Interviewer: The target is Tail tubular protein A, with this sequence: MLLLDAVNVILRKIGELPIPSMDETYPTMAIALPELEDQRIQLLTQGWWFNTWWKHKLTPDPQGRINLPKDTLAFYPDSPDLQWDGLGVRDANTGDDRIGKPVEGRLVLSREWDRIPEIAQRVIAHQAALAVYTHEIGPDETAQVIAQELQAYQNELSRMHTRSRPLNTQAKRSFSRWRRSLRT

The starting minibinder is: MSLRERVDAEIRKIAEQFLREYLADNGIDENDTDEDAVAERKESLEILQFMVADDLEDELVEELSQ

Folding the sequences together gives this model.
């Protein structure tokens, strides 16, 4: 799903004309684009198979601080004594950011629209369409239809996320085998 | 074929190989015609295609662009 398609899903739901491209500025973009951005970040922050790294190791800088990538949405240290503060990692008891040693945890990263699976793009587009429709028009029968469509996509996304766990384990072995035997 | 099309074809080929390995390792019949089994293999392939693309796309673009 192109970003243009997602914008036009929203505009169609509220009875606006579709836009022909993203290369020019159309007034109705100001309705759709902010909501698409908000819903993209909201969905990605939950952490899915395509934007989450488990047991990700971060090493301290020369000052002993743990710095996170700029595209970090969330970080959950494995140690209960550590806390993410939005920029780095602190001791949860003292607040000191000079950790001085490597930290492991679950890292959740932002992703550009084109790097998100189509099922997640459909969820984001329909979440945004429901929010825009409800704000512009109201919680009516059409809003309920959008919510039903959204629920179907959310169920599919959740099923694929659950299915990804055993596939990820197998894929690590398959990647290692592929790199040793097929790349020379 | 375009470079993009060649990269996508290679990603799918690798993902299909990984799916066959998964099915074999778990004793799943890759030729099961049951509707639920077909749908499950299709979803698994889509997930694996994304994982392969995420890990190997830059390598494949570089290799195939030469």
């Amino acid at each position: 799903m192109l970003l243009l398609d997602a914008v036009n899903v929203i505009l169609r739901k509220i009875g606006e004309l579709p836009i022909p491209s993203m290369d020019e500025t159309y007034p109705t973009m100001a309705i759709a684009l902010p909501e698409l951005e908000d819903q993209r970040i909201q969905l990605l922050t939950q952490g899915w198979w395509f934007n989450t790294w488990w047991k990700h190791k971060l090493t301290p800088d020369p000052q002993g601080r743990i710095n996170l990538p700029k595209d970090t949405l969330a970080f959950y240290p494995d140690s209960p004594d550590l806390q993410w503060d939005g920029l780095g990692v602190r001791d949860a008891n003292t607040g000191d950011d000079r950790i001085g040693k490597p930290v492991e945890g679950r890292l959740v990263l932002s992703r550009e629209w084109d790097r998100i699976p189509e099922i997640a793009q459909r969820v984001i587009a329909h979440q945004a369409a429901l929010a825009v429709y409800t704000h512009e028009i109201g919680p009516d029968e059409t809003a309920q239809v959008i919510a039903q469509e959204l629920q179907a996509y959310q169920n599919e996304l959740s099923r694929m996320h659950t299915r990804s766990r055993p596939l990820n384990t197998q894929a690590k072995r398959s990647f290692s085998r592929w790199r040793r035997s097929l790349r020379t | 074929m375009s470079l993009r099309e060649r990269v996508d074809a290679e990603i799918r080929k690798i993902a299909e190989q990984f799916l066959r390995e998964y099915l074999a390792d778990n004793g799943i019949d890759e030729n099961d015609t049951d509707e639920d089994a077909v749908a499950e293999r299709k979803e698994s392939l889509e997930i694996l295609q994304f994982m392969v693309a995420d890990d190997l796309e830059d390598e494949l673009v570089e290799e195939l662009s030469q």

Designer: Every structure and outcome here is a computer prediction, with nothing measured in a lab.

Interviewer: What happens in the first round, with E43W/L48M?

Designer: Both sit on the binder's second helix. E43 forms salt bridges with target R159 and R163, close to the like-charged E156, while L48 rests against target L167. The modelled interface deteriorates sharply, leaving no reliable binding pose. Losing the salt bridges may contribute, but the two mutations cannot be judged separately.

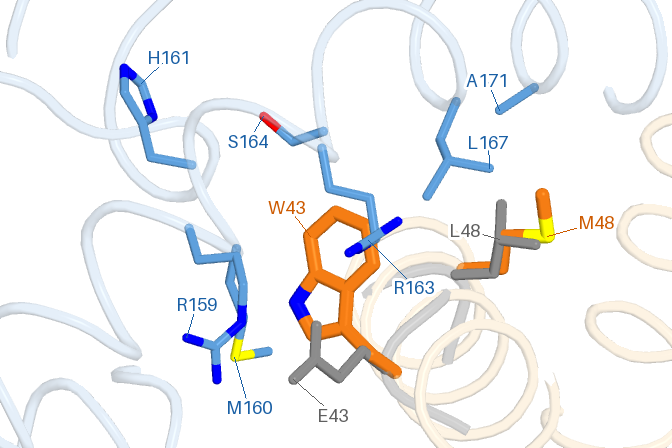
E43W/L48M is overlaid on the parent's pose, with old side chains in gray, new ones in orange, and target residues including R159, R163 and L167 in blue. These views use one predicted model apiece and draw its polar contacts as dashes; a bond that most other predictions lack is treated as absent in the text.

Interviewer: How about S44T/L56F?

Designer: On the same helix, S44 touches target L167, and L56 lies against target F175 and W178. The pair is predicted to be very damaging. The binder cannot be placed with confidence, so crowding by the larger side chains is only a guess.

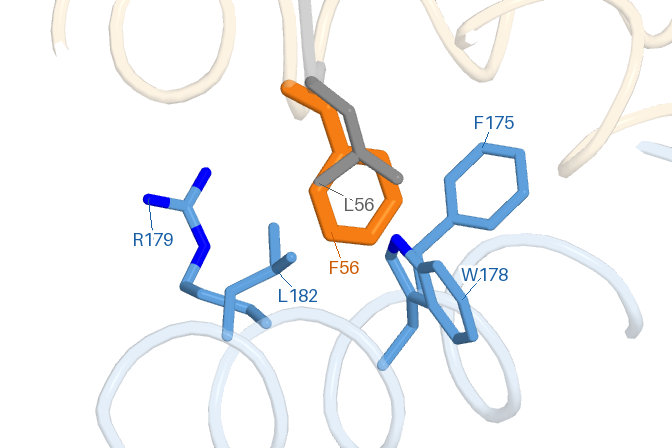
L56F is shown with target F175, W178, R179 and L182.

Interviewer: What does M51E do?

Designer: M51, midway along the second helix, contacts target L167 and N168. Glutamate is predicted to be severely damaging, and no dependable pose emerges. The likely cost is putting a charge where a nonpolar side chain was sheltered from water.

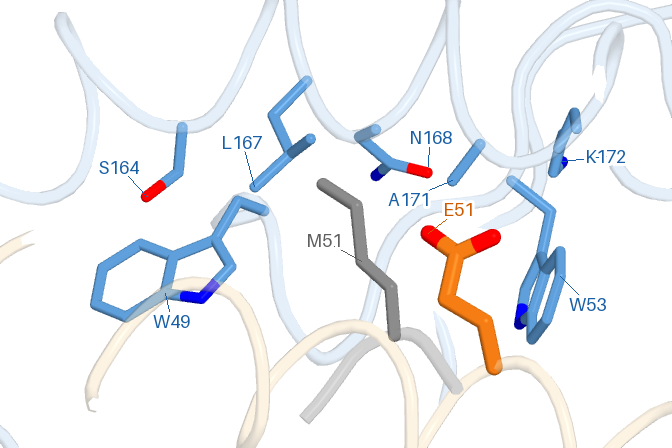
M51E appears among target W49, S164, L167 and N168.

Interviewer: And the combination E43I/M51E?

Designer: That replaces both the glutamate paired with target R159 and R163 and the methionine against target L167 and N168. The modelled interface deteriorates greatly, with no trustworthy pose. M51E does that alone, so we learn only that E43I does not rescue it.

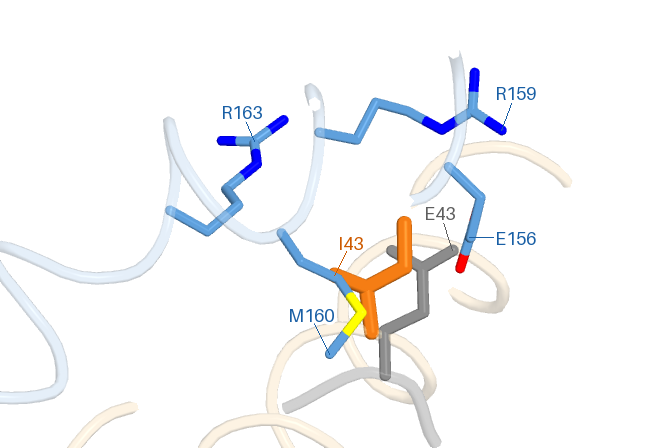
E43I is drawn beside target E156, R159, M160 and R163.

Interviewer: What comes of E46F/F50Y?

Designer: On the second helix, E46 only grazes target M160, while binder F50 nestles against the target's own F50, R115, I116 and P117. The pair is predicted to be damaging, and its placement is uncertain. Tyrosine's hydroxyl may suit that pocket poorly, though the new ring at position 46 could also be responsible.

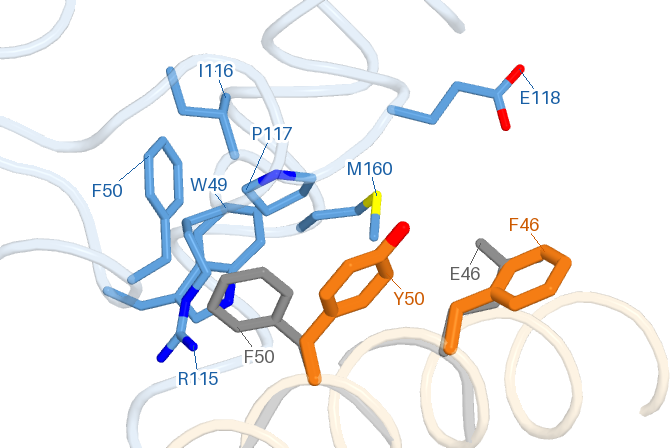
E46F/F50Y is overlaid on the parent's pose near target F50, R115, I116, P117 and M160.

Interviewer: What about E40N?

Designer: E40, early in the second helix, lies against target R163 and forms a salt bridge with it. With asparagine, the modelled interface deteriorates badly and has no settled pose. Perhaps this particular parent sequence depends on that contact, which a shorter, neutral side chain would struggle to maintain.

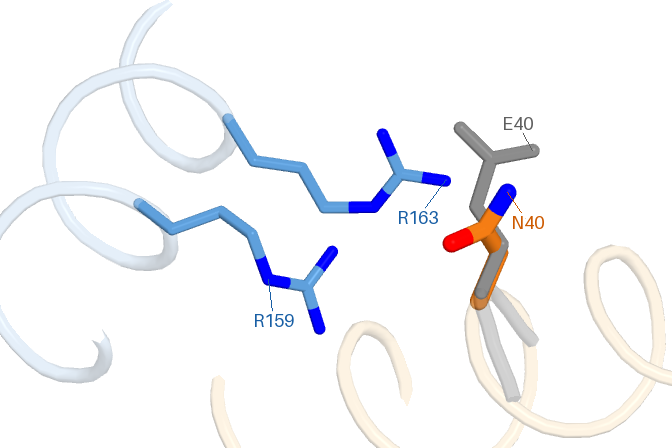
E40N is shown with target R159 and R163.

Interviewer: How does F50H fare?

Designer: The binder's phenylalanine occupies the pocket of target F50, R115, I116 and P117. Histidine is predicted to be highly damaging. No firm pose explains why, but its smaller, more polar ring probably replaces that packing poorly.

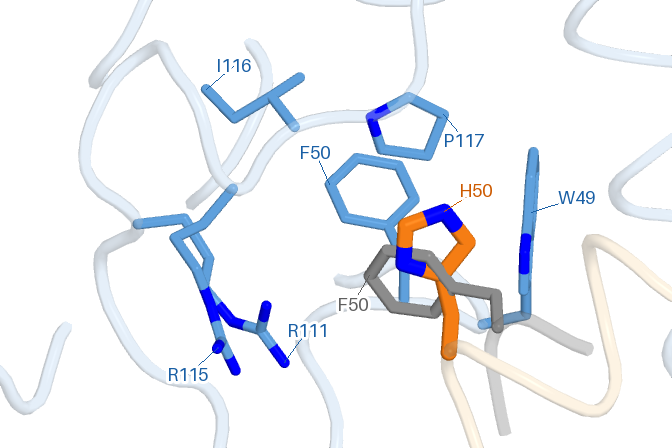
F50H appears beside target F50, R115, I116 and P117.

Interviewer: And S44W/L56T?

Designer: These change the serine against target L167 and the leucine against target F175 and W178. The modelled interface deteriorates severely, and the binder's position becomes unclear. Tryptophan may be too bulky, or threonine too short and polar, or both.

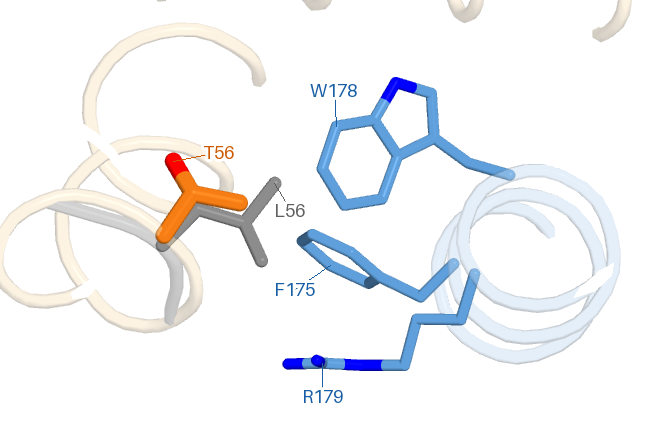
L56T is overlaid on the parent's pose beside target F175, W178 and R179.

Interviewer: What happens with E63R?

Designer: E63, near the end of the second helix, has no consistent target contact. The modelled interface improves, and E63R joins the parent sequence. The arginine brushes target W178 and L182, while binder E21 gains packing against target R177. Such light contacts hardly explain the gain, though arginine's length may help it reach the edge of the site.

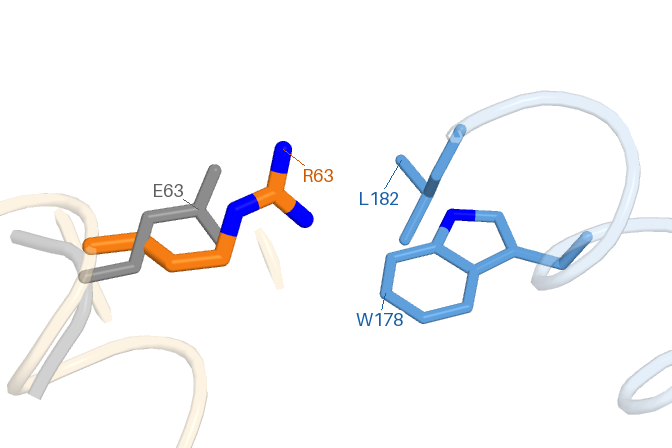
E63R is shown with target W178 and L182.

Interviewer: What does F50H do with R63 in place?

Designer: It again replaces the ring held by target F50, R115, I116 and P117, and is again predicted to be very damaging, with no reliable pose. R63 apparently cannot compensate for disturbing this pocket.

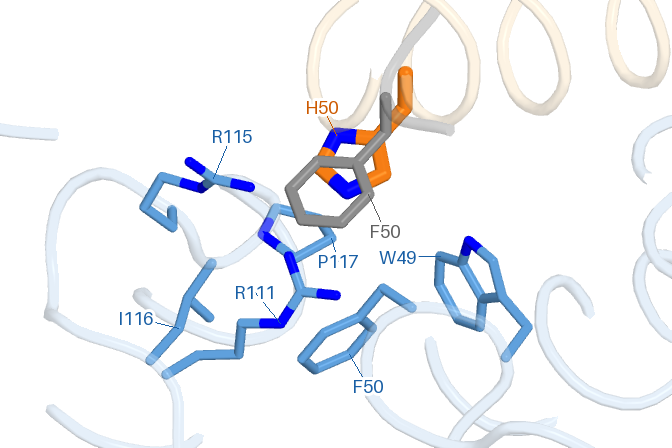
F50H is drawn among target F50, R115, I116 and P117.

Interviewer: How about L56M alone?

Designer: L56 meets the aromatic rings of target F175 and W178. The modelled interface deteriorates steeply, and the pose is uncertain. Methionine is also hydrophobic, so leucine's branched shape probably matters. That would fit the phenylalanine and threonine variants too, although each carried a second mutation.

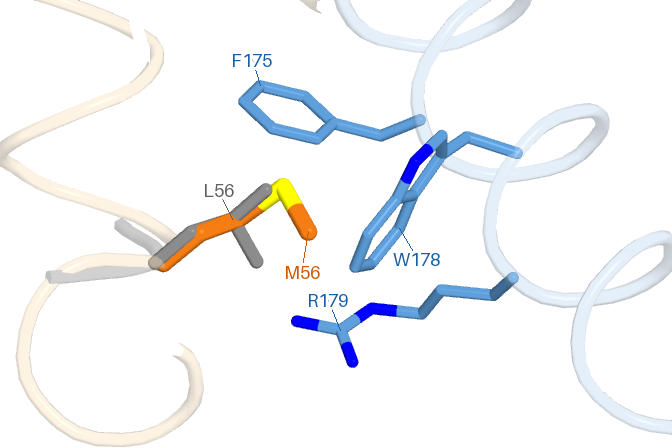
L56M is overlaid on the parent's pose near target F175, W178 and R179.

Interviewer: And F50D?

Designer: Aspartate replaces the ring that contacts target F50, R115, I116 and P117. It is predicted to be strongly damaging, leaving no convincing pose. Even with target R115 nearby, a small acid seems unable to stand in for a broad nonpolar surface.

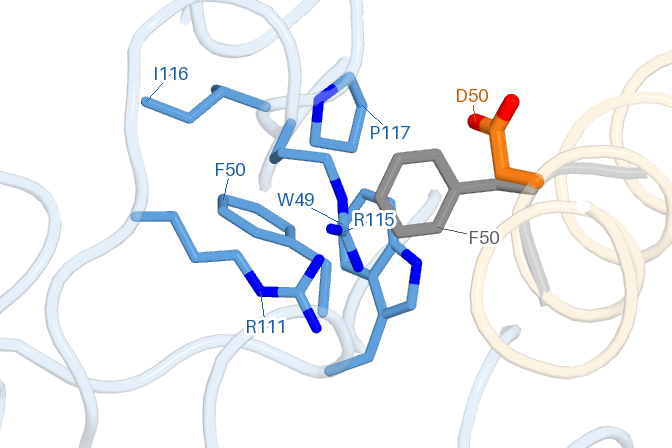
F50D is overlaid on the parent's pose beside target F50, R111, R115 and P117.

Interviewer: What is the result of L48E/F50S?

Designer: L48 leans on target L167, and binder F50 sits in its pocket by target P117. The modelled interface deteriorates drastically, with no clear placement. Both mutations exchange hydrophobic contacts for polar groups that prefer water, so either could account for it.

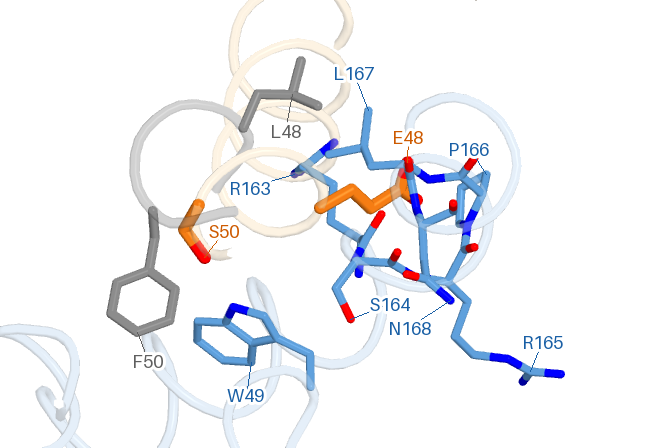
L48E/F50S is overlaid on the parent's pose with target W49, S164, L167 and N168.

Interviewer: What does D54L do?

Designer: D54, one helical turn from binder F50, forms salt bridges with target R111 and R115. Leucine is predicted to be highly advantageous, and the parent sequence now carries D54L/E63R. L54 fits against target N51, T52, W53 and R111. Exposed salt bridges compete with water and often yield little, so covering this patch with a nonpolar side chain may be worth more.

Other contacts shift too. Binder R4 pairs with target D114 while nearing the like-charged R115, and binder F18 reaches target A171. Binder E21 loses its packing against target R177, and binder D55 loses its salt bridge to target R179.

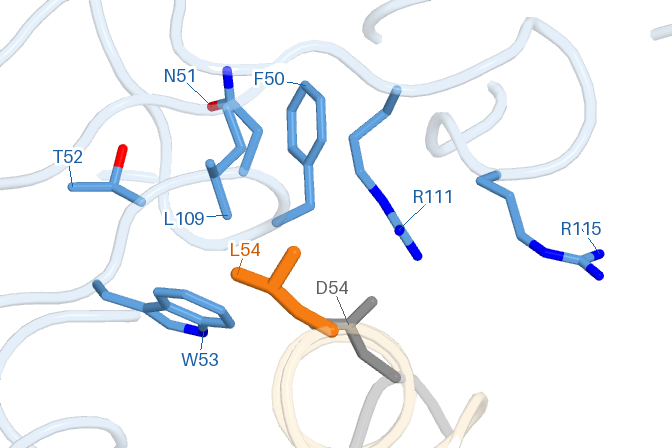
D54L is shown with target N51, T52, W53, R111 and R115.

Interviewer: How does E21N fare?

Designer: E21, on the first helix, makes a hydrogen bond to target S174 and a salt bridge with target R177. Asparagine is predicted to be tolerated, with no clear gain, so the parent sequence stays. N21 keeps only the hydrogen bond, suggesting that the salt bridge is dispensable here.

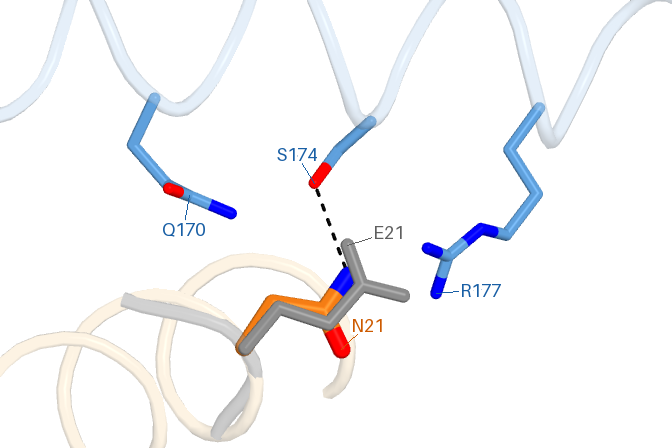
E21N appears beside target Q170, S174 and R177.

Interviewer: And E21D/E40R?

Designer: E21 engages target S174 and R177, and E40 pairs with target R163. The modelled interface is essentially unchanged, and neither mutation is kept. D21 preserves both interactions, while R40 merely skims target R163. Given the earlier E40N result, this parent sequence may rely less on that salt bridge, though the replacements differ and D21 is also present.

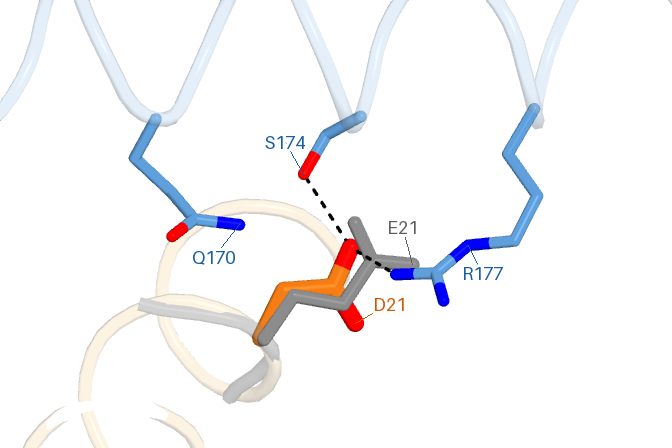
E21D is drawn with target Q170, S174 and R177.

Interviewer: What about D55M?

Designer: D55, on the second helix, now makes a hydrogen bond to target W53 and touches target F175. The mutation is predicted to be neutral and is not carried forward. Methionine lies against both rings, so its packing may roughly repay the lost hydrogen bond.

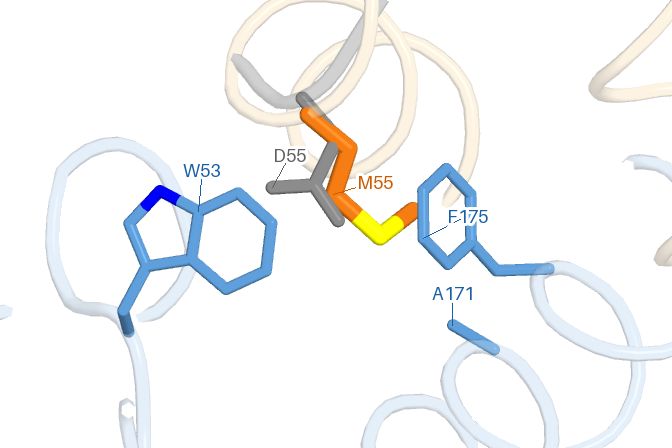
D55M is shown with target W53, A171 and F175.

Interviewer: What happens with D25Y/M51I?

Designer: D25, on the first helix, has a hydrogen bond to target Q170 and a salt bridge with target R173. M51 now contacts target W49, S164, L167 and N168. The modelled interface improves, and both mutations are kept. Y25 rests against target R173, and I51 against target N168. Tyrosine may offer the arginine a broad surface, and isoleucine is less flexible than methionine, but the contacts do not clearly explain the gain, and neither mutation can be credited alone.

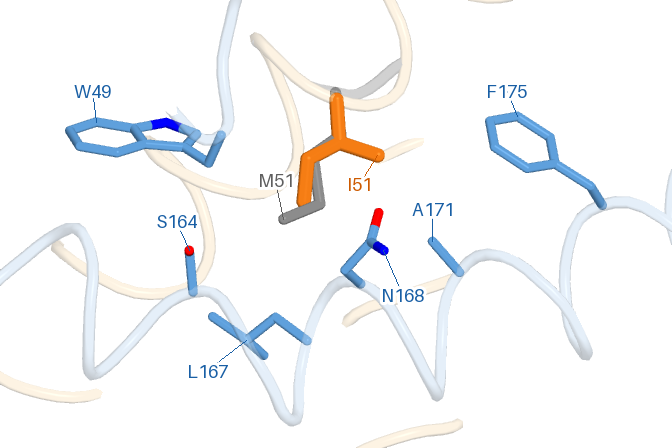
M51I appears among target W49, S164, L167 and N168.

Interviewer: Which design ranks highest overall?

Designer: The one carrying D25Y/M51I/D54L/E63R, whose interface is confidently predicted and ranks far above the start: MSLRERVDAEIRKIAEQFLREYLAYNGIDENDTDEDAVAERKESLEILQFIVALDLEDELVERLSQ

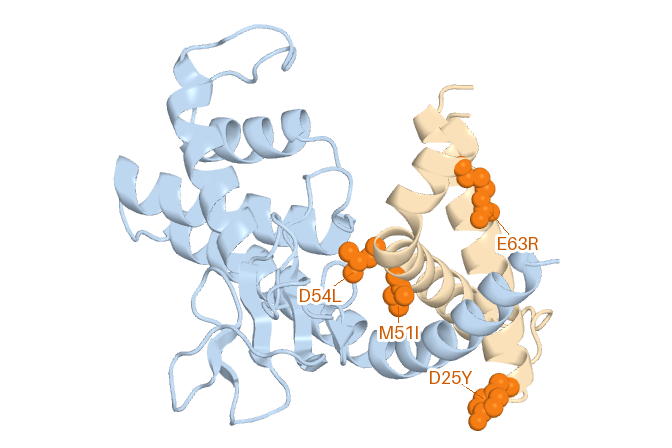
The whole final complex has the target in pale blue and the binder in pale orange, with the side chains of D25Y/M51I/D54L/E63R as orange spheres.

Interviewer: What does this target want from a binder?

Designer: The predictions favor a well-fitted hydrophobic face on the second helix. The clearest preferences are phenylalanine at 50 for the pocket of target F50, R115, I116 and P117, leucine at 54 against target N51, T52, W53 and R111, and leucine at 56 against target F175 and W178. Position 51 suits a nonpolar residue such as isoleucine or methionine. Binder I47 and L48 extend this face over target L167, and I14, F18 and Y22 add packing from the first helix, though none of these is changed alone.

Around that core, the predictions favor arginine at 63 and, together with I51, tyrosine at 25. Position 21 accepts several side chains that hydrogen-bond to target S174, and 55 takes aspartate or methionine. E43 is sensibly kept facing target R159 and R163, although its role is never isolated, and the need for E40 may depend on the rest of the sequence. The predictions argue against polar replacements at 50, an acid at 51, and even a mild change of shape at 56.